Fitting a helical minibinder to a DUF1569 protein

An exposed hydrophobic surface poses a problem of fit. A binder can gain by burying it, but only if its side chains cover the surface without crowding it and leave the neighboring polar groups with partners. The site considered here, on a DUF1569 domain-containing protein from the Bacteroidota/Chlorobiota group, is a helical stretch rich in leucine and aromatic residues, bordered by more polar loops and several histidines.

The target sequence is: MAYPSIFLPETHAAMLARLDTLTPTTPRVWGSMTPAQMLAHVNVSYEYTFGERTDTPPWFMRALLKIFLRPLLVGDKQYAKNTRTAPSMVMKEAKDFDAEMKRLKTYMQRIYDEGEAAWDGRKQITLGVLTSKEWSTLYWKHLDHHLRQFGA

The starting binder, 64 residues forming three helices, is: MSEEEIRRIIPEAMKEFDREVEKVDSPEAYLRVTLRYMYKVMRKVSDNPEELAREVEEYIFRLI

Backbone model:
């Protein structure tokens, strides 16, 4: 079963509408993050994609991740609920909800504006070259997972 | 080290992993199987698999 394509206007609009239901105090269904912390967490993946973060695992760790984890991230299976956040990704600091929301929407709009053809065959810093379908699955599933974390 | 090299070094474990992940019916089971076989590989390719496992778990949970 395929996930909605982030490159389609109805998918893009639907994800923005779901984001618009969030407030700084929206209660979480699971986990320990606030809405602002969750947005900051989601933004980390875009930061790697656009070169704003460049710390990457060693090559052998990337190989392990490609073999074992890539199918989960870009495949048809959903993420597990209540998965713990990595210690370095636990957003212990207060985060600015409005700023993180603006950043996320800017990233989403940039990918949408660049379009599917520009993303087909683009390299992801950890997982390697991805098809446009794999990019769409990666970002859609991750955002959908965390929106559901807040009942959105 | 590439995926092909890993599959060549520990072929029975990789075949077993491929079979087991096709059987799972939930994301929780998938993650559990994945971590199990990652650790099997780490024990065979690393002098310090516990440290490697900690680093790999960091990156796994960073991504989800």

All the structures and outcomes that follow come from computational predictions of the interface, not from measurements. Each trial makes one or more mutations in the binder, always starting from the best design so far.

In trial 1, the variant Ile6→Lys/Met14→Trp/Tyr30→Val shows a loss in predicted affinity. In the starting binder, Ile6 of helix 1 rests against target Ala63 and Ile67, Met14 meets target Phe68, and Tyr30 of helix 2 lies on target Leu72 and Lys77. The variant cannot be placed reliably on the target, so its contacts are unknown. Losing the broad tyrosine ring may be costly, but the three mutations cannot be separated, and all are discarded.

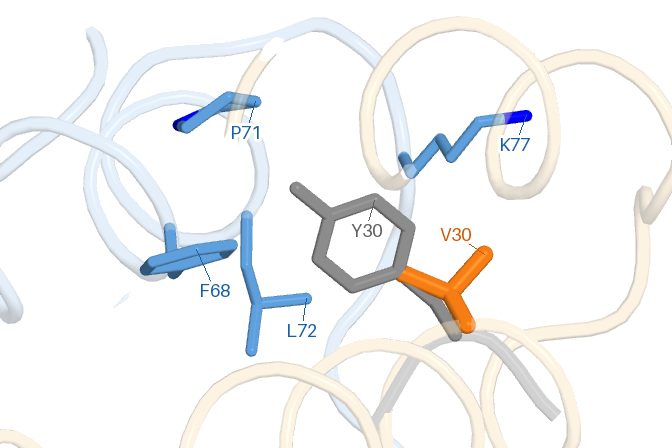
Tyr30→Val near target Phe68, Pro71, Leu72 and Lys77, with the old side chain in gray, the new one in orange and target residues in blue. Here and below, any dashes link polar atoms that lie close in one sampled model; only those that persist from model to model count as bonds in the text.

Trial 2, Leu31→Phe/Leu63→Ile/Ile64→Asn, ranks below the starting design for predicted binding. Binder Leu31 originally just grazes target Thr83, while Leu63 contacts target Leu73. The terminal Ile64 nestles against target Tyr79 and Thr83, and its backbone hydrogen-bonds to target His146. Again no dependable bound arrangement emerges. Polar asparagine may be a poor substitute for that terminal isoleucine, although either accompanying mutation could be responsible. The starting design stays.

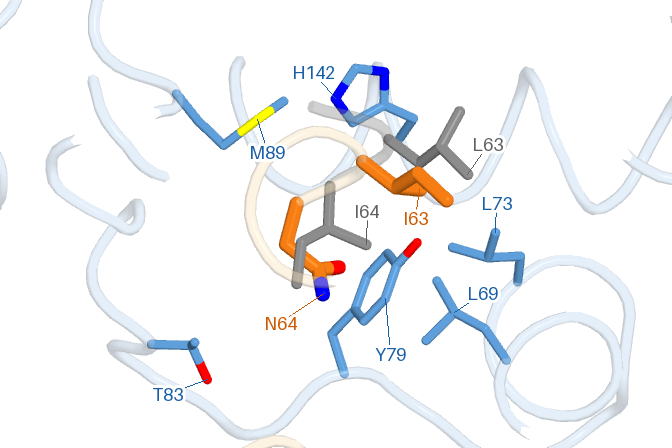
Ile64→Asn and Leu63→Ile among target Leu69, Leu73, Tyr79, Thr83 and His142.

In trial 3, the predicted effect of Asp25→Lys/Pro27→Gly/Phe61→Tyr is to strengthen binding. Binder position 25 has no lasting target contact in either form. Pro27, at the start of helix 2, leans on target Gln78, Tyr79 and Ala80, and glycine trades this packing for a hydrogen bond between its backbone and that of target Gln78. In helix 3, Phe61 spans target Thr83 through Ala86, of which tyrosine keeps Arg84 and Ala86. Binder Tyr30 also picks up target Pro71. Removing the proline ring may let the backbone settle beside the target loop, but that effect is not isolated. All three mutations are carried forward.

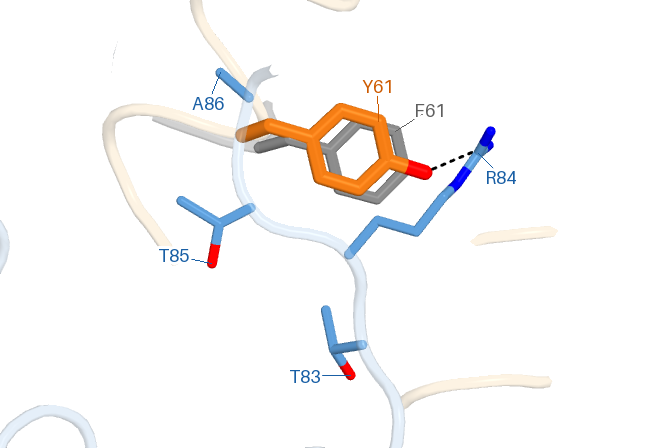
Phe61→Tyr beside target Thr83, Arg84, Thr85 and Ala86.

Given Ser2→Asn/Val41→Lys/Leu63→Phe in trial 4, binding is expected to diminish. Binder position 2 loses a marginal contact with target Trp59. Val41, in helix 2, sits against target Leu64 and Phe68, and lysine holds neither. Phe63 keeps the leucine's contact with target Leu73 and adds target Leu69, Thr126 and Leu127. A plausible reading is that putting a charge at a hydrophobic contact costs more than the new ring returns. The set is dropped.

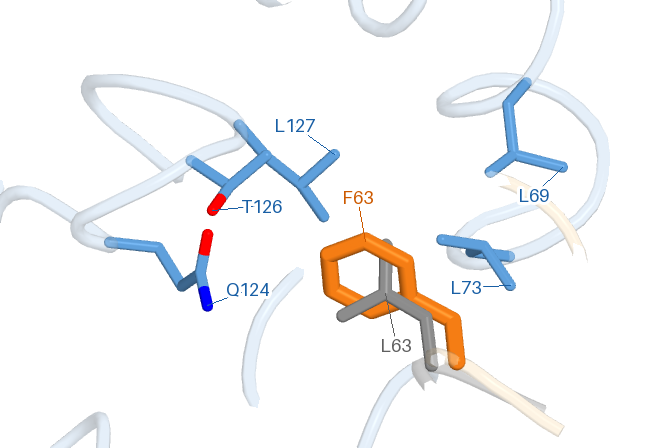
Leu63→Phe with target Leu69, Leu73, Thr126 and Leu127.

Trial 5, Leu52→Val alone, gives a loss in computed affinity. Leucine reaches from helix 3 to target Phe60, whereas the shorter valine only brushes target Met61. Lost reach is one likely cause, and valine's lower helix propensity may be another. Leu52 is retained.

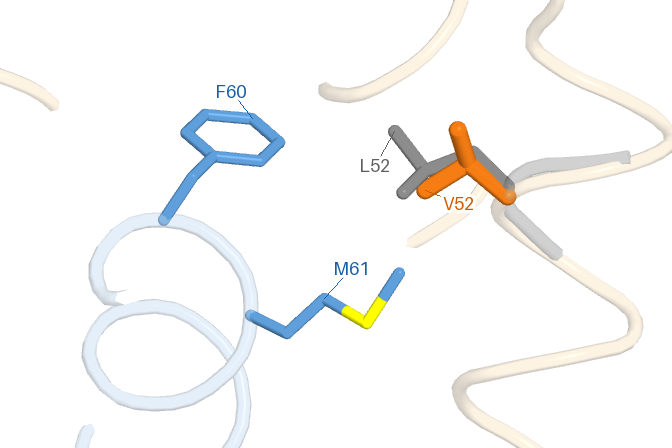
Leu52→Val near target Phe60 and Met61.

Compared with the best design so far, the Met14→Lys variant of trial 6 ranks higher for predicted binding. Methionine contacts target Phe68, while lysine lies against target Ile67. Lysine can lay its methylene groups on a nonpolar surface and leave its charge in water, which may suit this position. Binder Gly27 loses its hydrogen bond to target Gln78, however, so the contacts do not fully explain the gain. Lys14 is kept.

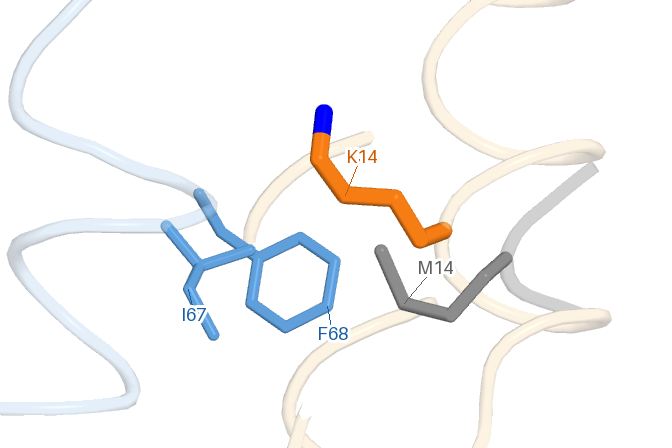
Met14→Lys beside target Ile67 and Phe68.

In trial 7, Thr34→Ala/Tyr59→Trp is predicted to strengthen binding greatly. Binder Thr34 touches target Phe68 and Leu69 and hydrogen-bonds to the backbone of that phenylalanine. Alanine keeps only the packing against target Phe68, and binder Tyr30 now bonds to its backbone instead. In helix 3, Tyr59 covers target Thr56, Pro57 and Met61, while tryptophan covers target Asp55, Thr56 and Pro57. The broad indole may fit this loop better, and the small alanine may let helix 2 sit more comfortably. Their shares of the gain are unknown, and both are adopted.

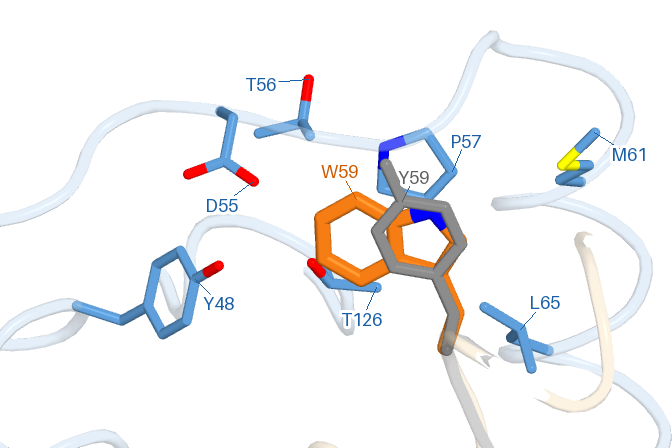
Binder Tyr59→Trp among target Tyr48, Asp55, Thr56, Pro57, Met61 and Leu65.

With Ile6→Val/Ile10→Trp/Arg62→Trp in trial 8, weaker binding is expected. Valine preserves the contacts that binder Ile6 now makes with target Trp59 and Phe60, but tryptophan at binder position 10 loses hold of target Ile67. Binder Arg62 forms a salt bridge with target Asp55 and hydrogen bonds to target Tyr48 and Ser88. Tryptophan exchanges these for nonpolar contacts with target Val44 and Met91. Giving up the polar network probably contributes to the loss, and none of the mutations is kept.

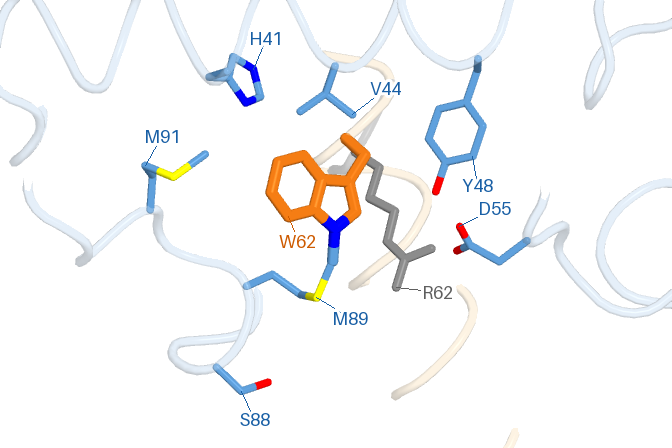
Arg62→Trp with target Val44, Tyr48, Asp55, Ser88 and Met91.

Trial 9, Glu22→Lys/Asn48→Leu/Leu63→Phe, gives a gain in predicted affinity. Binder positions 22 and 48 make no persistent target contact before or after. Phe63, at the end of helix 3, keeps target Leu73 and extends to target Thr126 and Leu127. The larger ring is the most direct explanation, although the other mutations could act through charge or conformation. This result also suggests that the loss in trial 4 comes from the mutations accompanying Phe63 there. All three are carried forward.

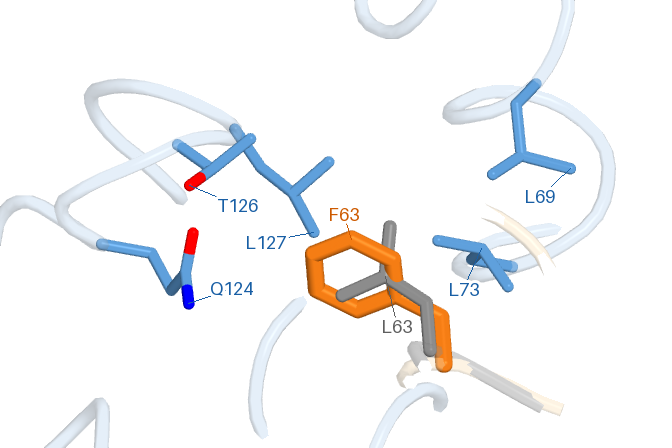
Leu63→Phe beside target Leu73, Gln124, Thr126 and Leu127.

In trial 10, Arg19→Lys/Met42→Leu ranks about level with the best design so far for modelled binding. Binder position 19 stays positive and has no regular partner on the target. At position 42 in helix 2, methionine and leucine both contact target Leu64, so either nonpolar side chain seems adequate. Neither mutation is adopted.

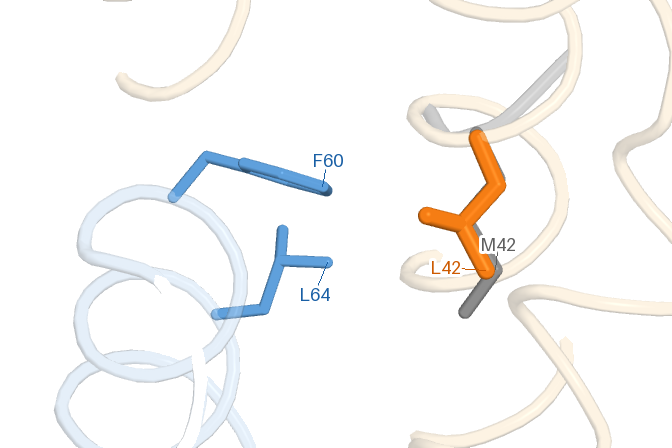
Met42→Leu near target Phe60 and Leu64.

Trial 11, Val45→Ile/Val56→Leu, is predicted to leave binding much as it is. Either residue at binder position 45 meets target Phe60, and Leu56 adds target Leu65 to the valine's contact with target Met61. Meanwhile binder Trp59 loses target Leu65, and binder Leu52 replaces Ile6 and Val41 against target Phe60. The larger side chains appear merely to redistribute the packing, and both valines stay.

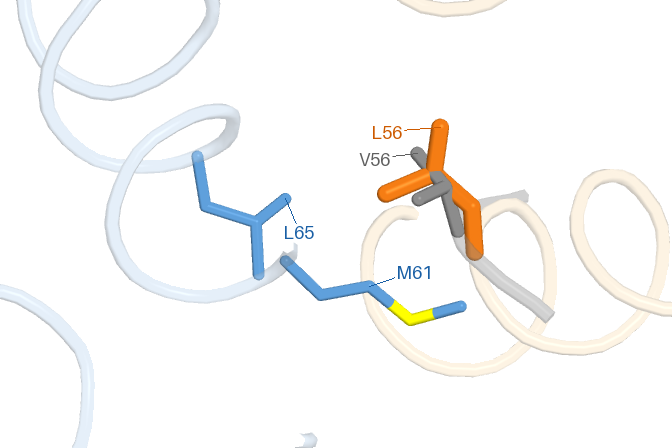
Val56→Leu beside target Met61 and Leu65.

Given Lys40→Glu in trial 12, expected binding is essentially unaltered. Neither side chain at this helix 2 position engages the target consistently, which probably explains why reversing the charge matters so little. Lys40 remains.

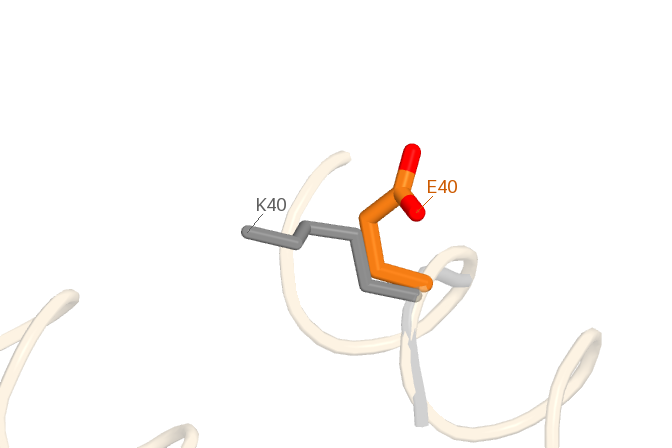
Lys40→Glu, with no target residue close enough to be drawn.

Trial 13 makes Val45→Ile by itself and gives no clear change in computed affinity. Isoleucine contacts target Phe60, as valine does. Binder Leu52 again gains that ring while Ile6 and Val41 lose it, and binder Met42 parts from target Leu64. The extra carbon seems to buy nothing overall, and the mutation is set aside.

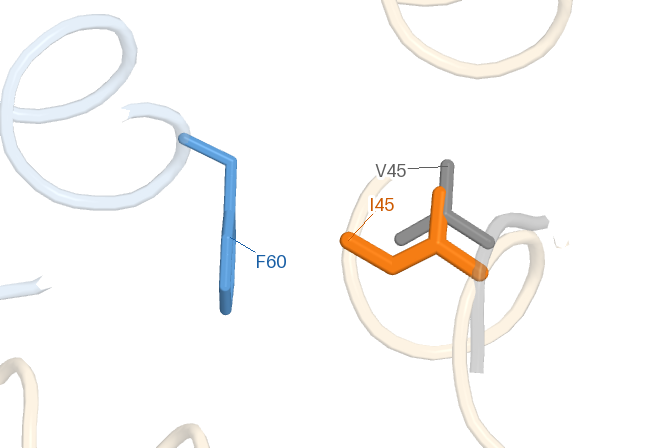
Val45→Ile beside target Phe60.

In trial 14, Ser26→Tyr/Gly27→Tyr ranks far below the best design so far for predicted binding. Binder position 26 only skims target Lys77 in either form. Gly27 lightly touches target Leu72, Lys77 and Gln78, whereas tyrosine presses on all three, adds target Tyr79 and Thr83, and hydrogen-bonds to that Tyr79. Yet binder Tyr30 loses its hydrogen bond to target Phe68, and binder Met42 and Trp59 lose target Leu64 and Leu65, respectively. Bulk at the start of helix 2 may lever the binder out of position, so that local gains come at the expense of the wider interface. Both mutations are rejected.

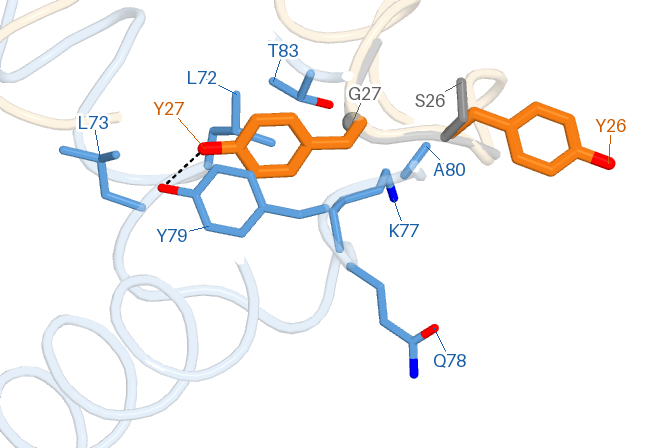
Ser26→Tyr and Gly27→Tyr near target Leu72, Lys77, Gln78, Tyr79 and Thr83.

In trial 15, Leu35→Met/Val45→Ile leaves modelled binding about where it stands. Neither residue at binder position 35 keeps in touch with the target, and Ile45 meets target Phe60 with the same surrounding shifts as in trial 13. Methionine apparently adds nothing, and the pair is not kept.

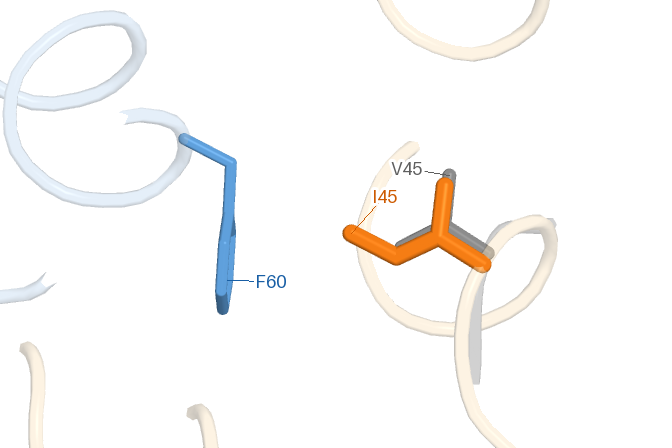
Val45→Ile and the neighboring target Phe60.

With Val45→Ile/Glu57→Lys in trial 16, binding is expected to stay about the same. Ile45 repeats its rearrangement around target Phe60. Binder Glu57 forms a salt bridge with target Arg84 in the starting design, but has no stable partner in the best design so far, and lysine finds none. There is probably little for the charge reversal to disrupt. Neither mutation is adopted.

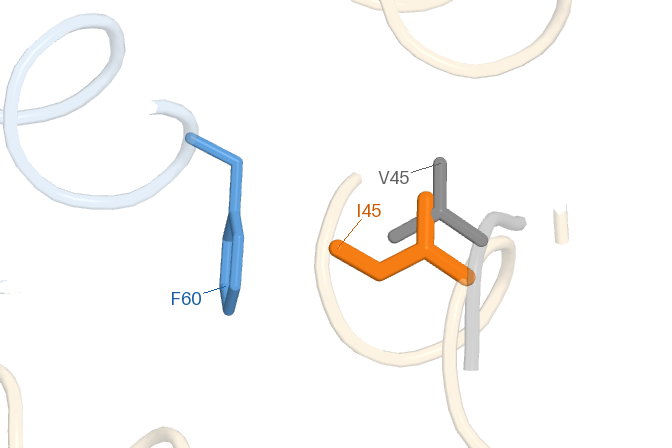
Val45→Ile shown with target Phe60.

The best design overall is the one from trial 9. It carries Met14→Lys/Glu22→Lys/Asp25→Lys/Pro27→Gly/Thr34→Ala/Asn48→Leu/Tyr59→Trp/Phe61→Tyr/Leu63→Phe, has a confidently modelled interface, and ranks far above the start for predicted binding.

Its sequence is: MSEEEIRRIIPEAKKEFDREVKKVKSGEAYLRVALRYMYKVMRKVSDLPEELAREVEEWIYRFI

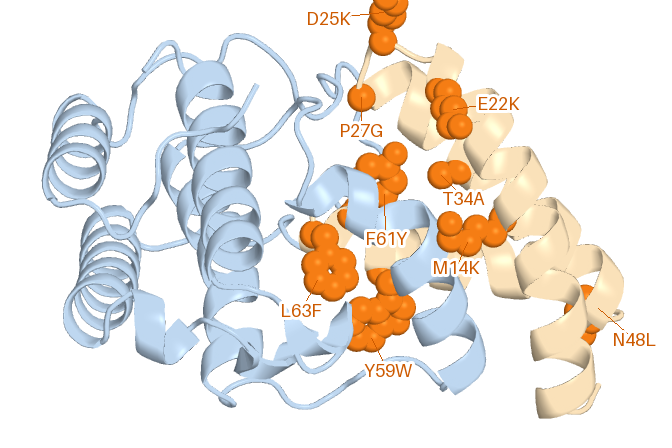
The whole final complex, with the target in pale blue, the binder in pale orange and side chains that differ from the start as orange spheres.

Against this target, the predictions favor a nonpolar face over the hydrophobic helical stretch. Binder Phe17, Ala34, Tyr37 and Met38 surround target Phe68, while binder Ile6, Val41, Met42 and Val45 between them cover target Phe60 and Leu64. Modestly larger side chains at binder positions 45 and 56 bring no clear benefit, and leucine is preferred to valine at 52. Lysine is favored over methionine at binder position 14, where it can lie along target Ile67.

Around that face, the predictions favor aromatic rings and well-placed polar groups, although this evidence comes from combined mutations. Binder Trp59 covers the target loop from Asp55 to Pro57, and binder Phe63 bridges target Leu73, Thr126 and Leu127. Hydrogen bonds join binder Tyr30 to the backbone of target Phe68, binder Arg62 to target Tyr48, and the backbone of binder Ile64 to target His41, His142 and His146. The binder features to avoid, each seen in a variant with weaker predicted binding, are a charge at 41, tryptophan at 10 or 62, loss of the ring at 30, a polar side chain at 64 and, above all, bulky rings together at 26 and 27, where the favored design has serine and glycine.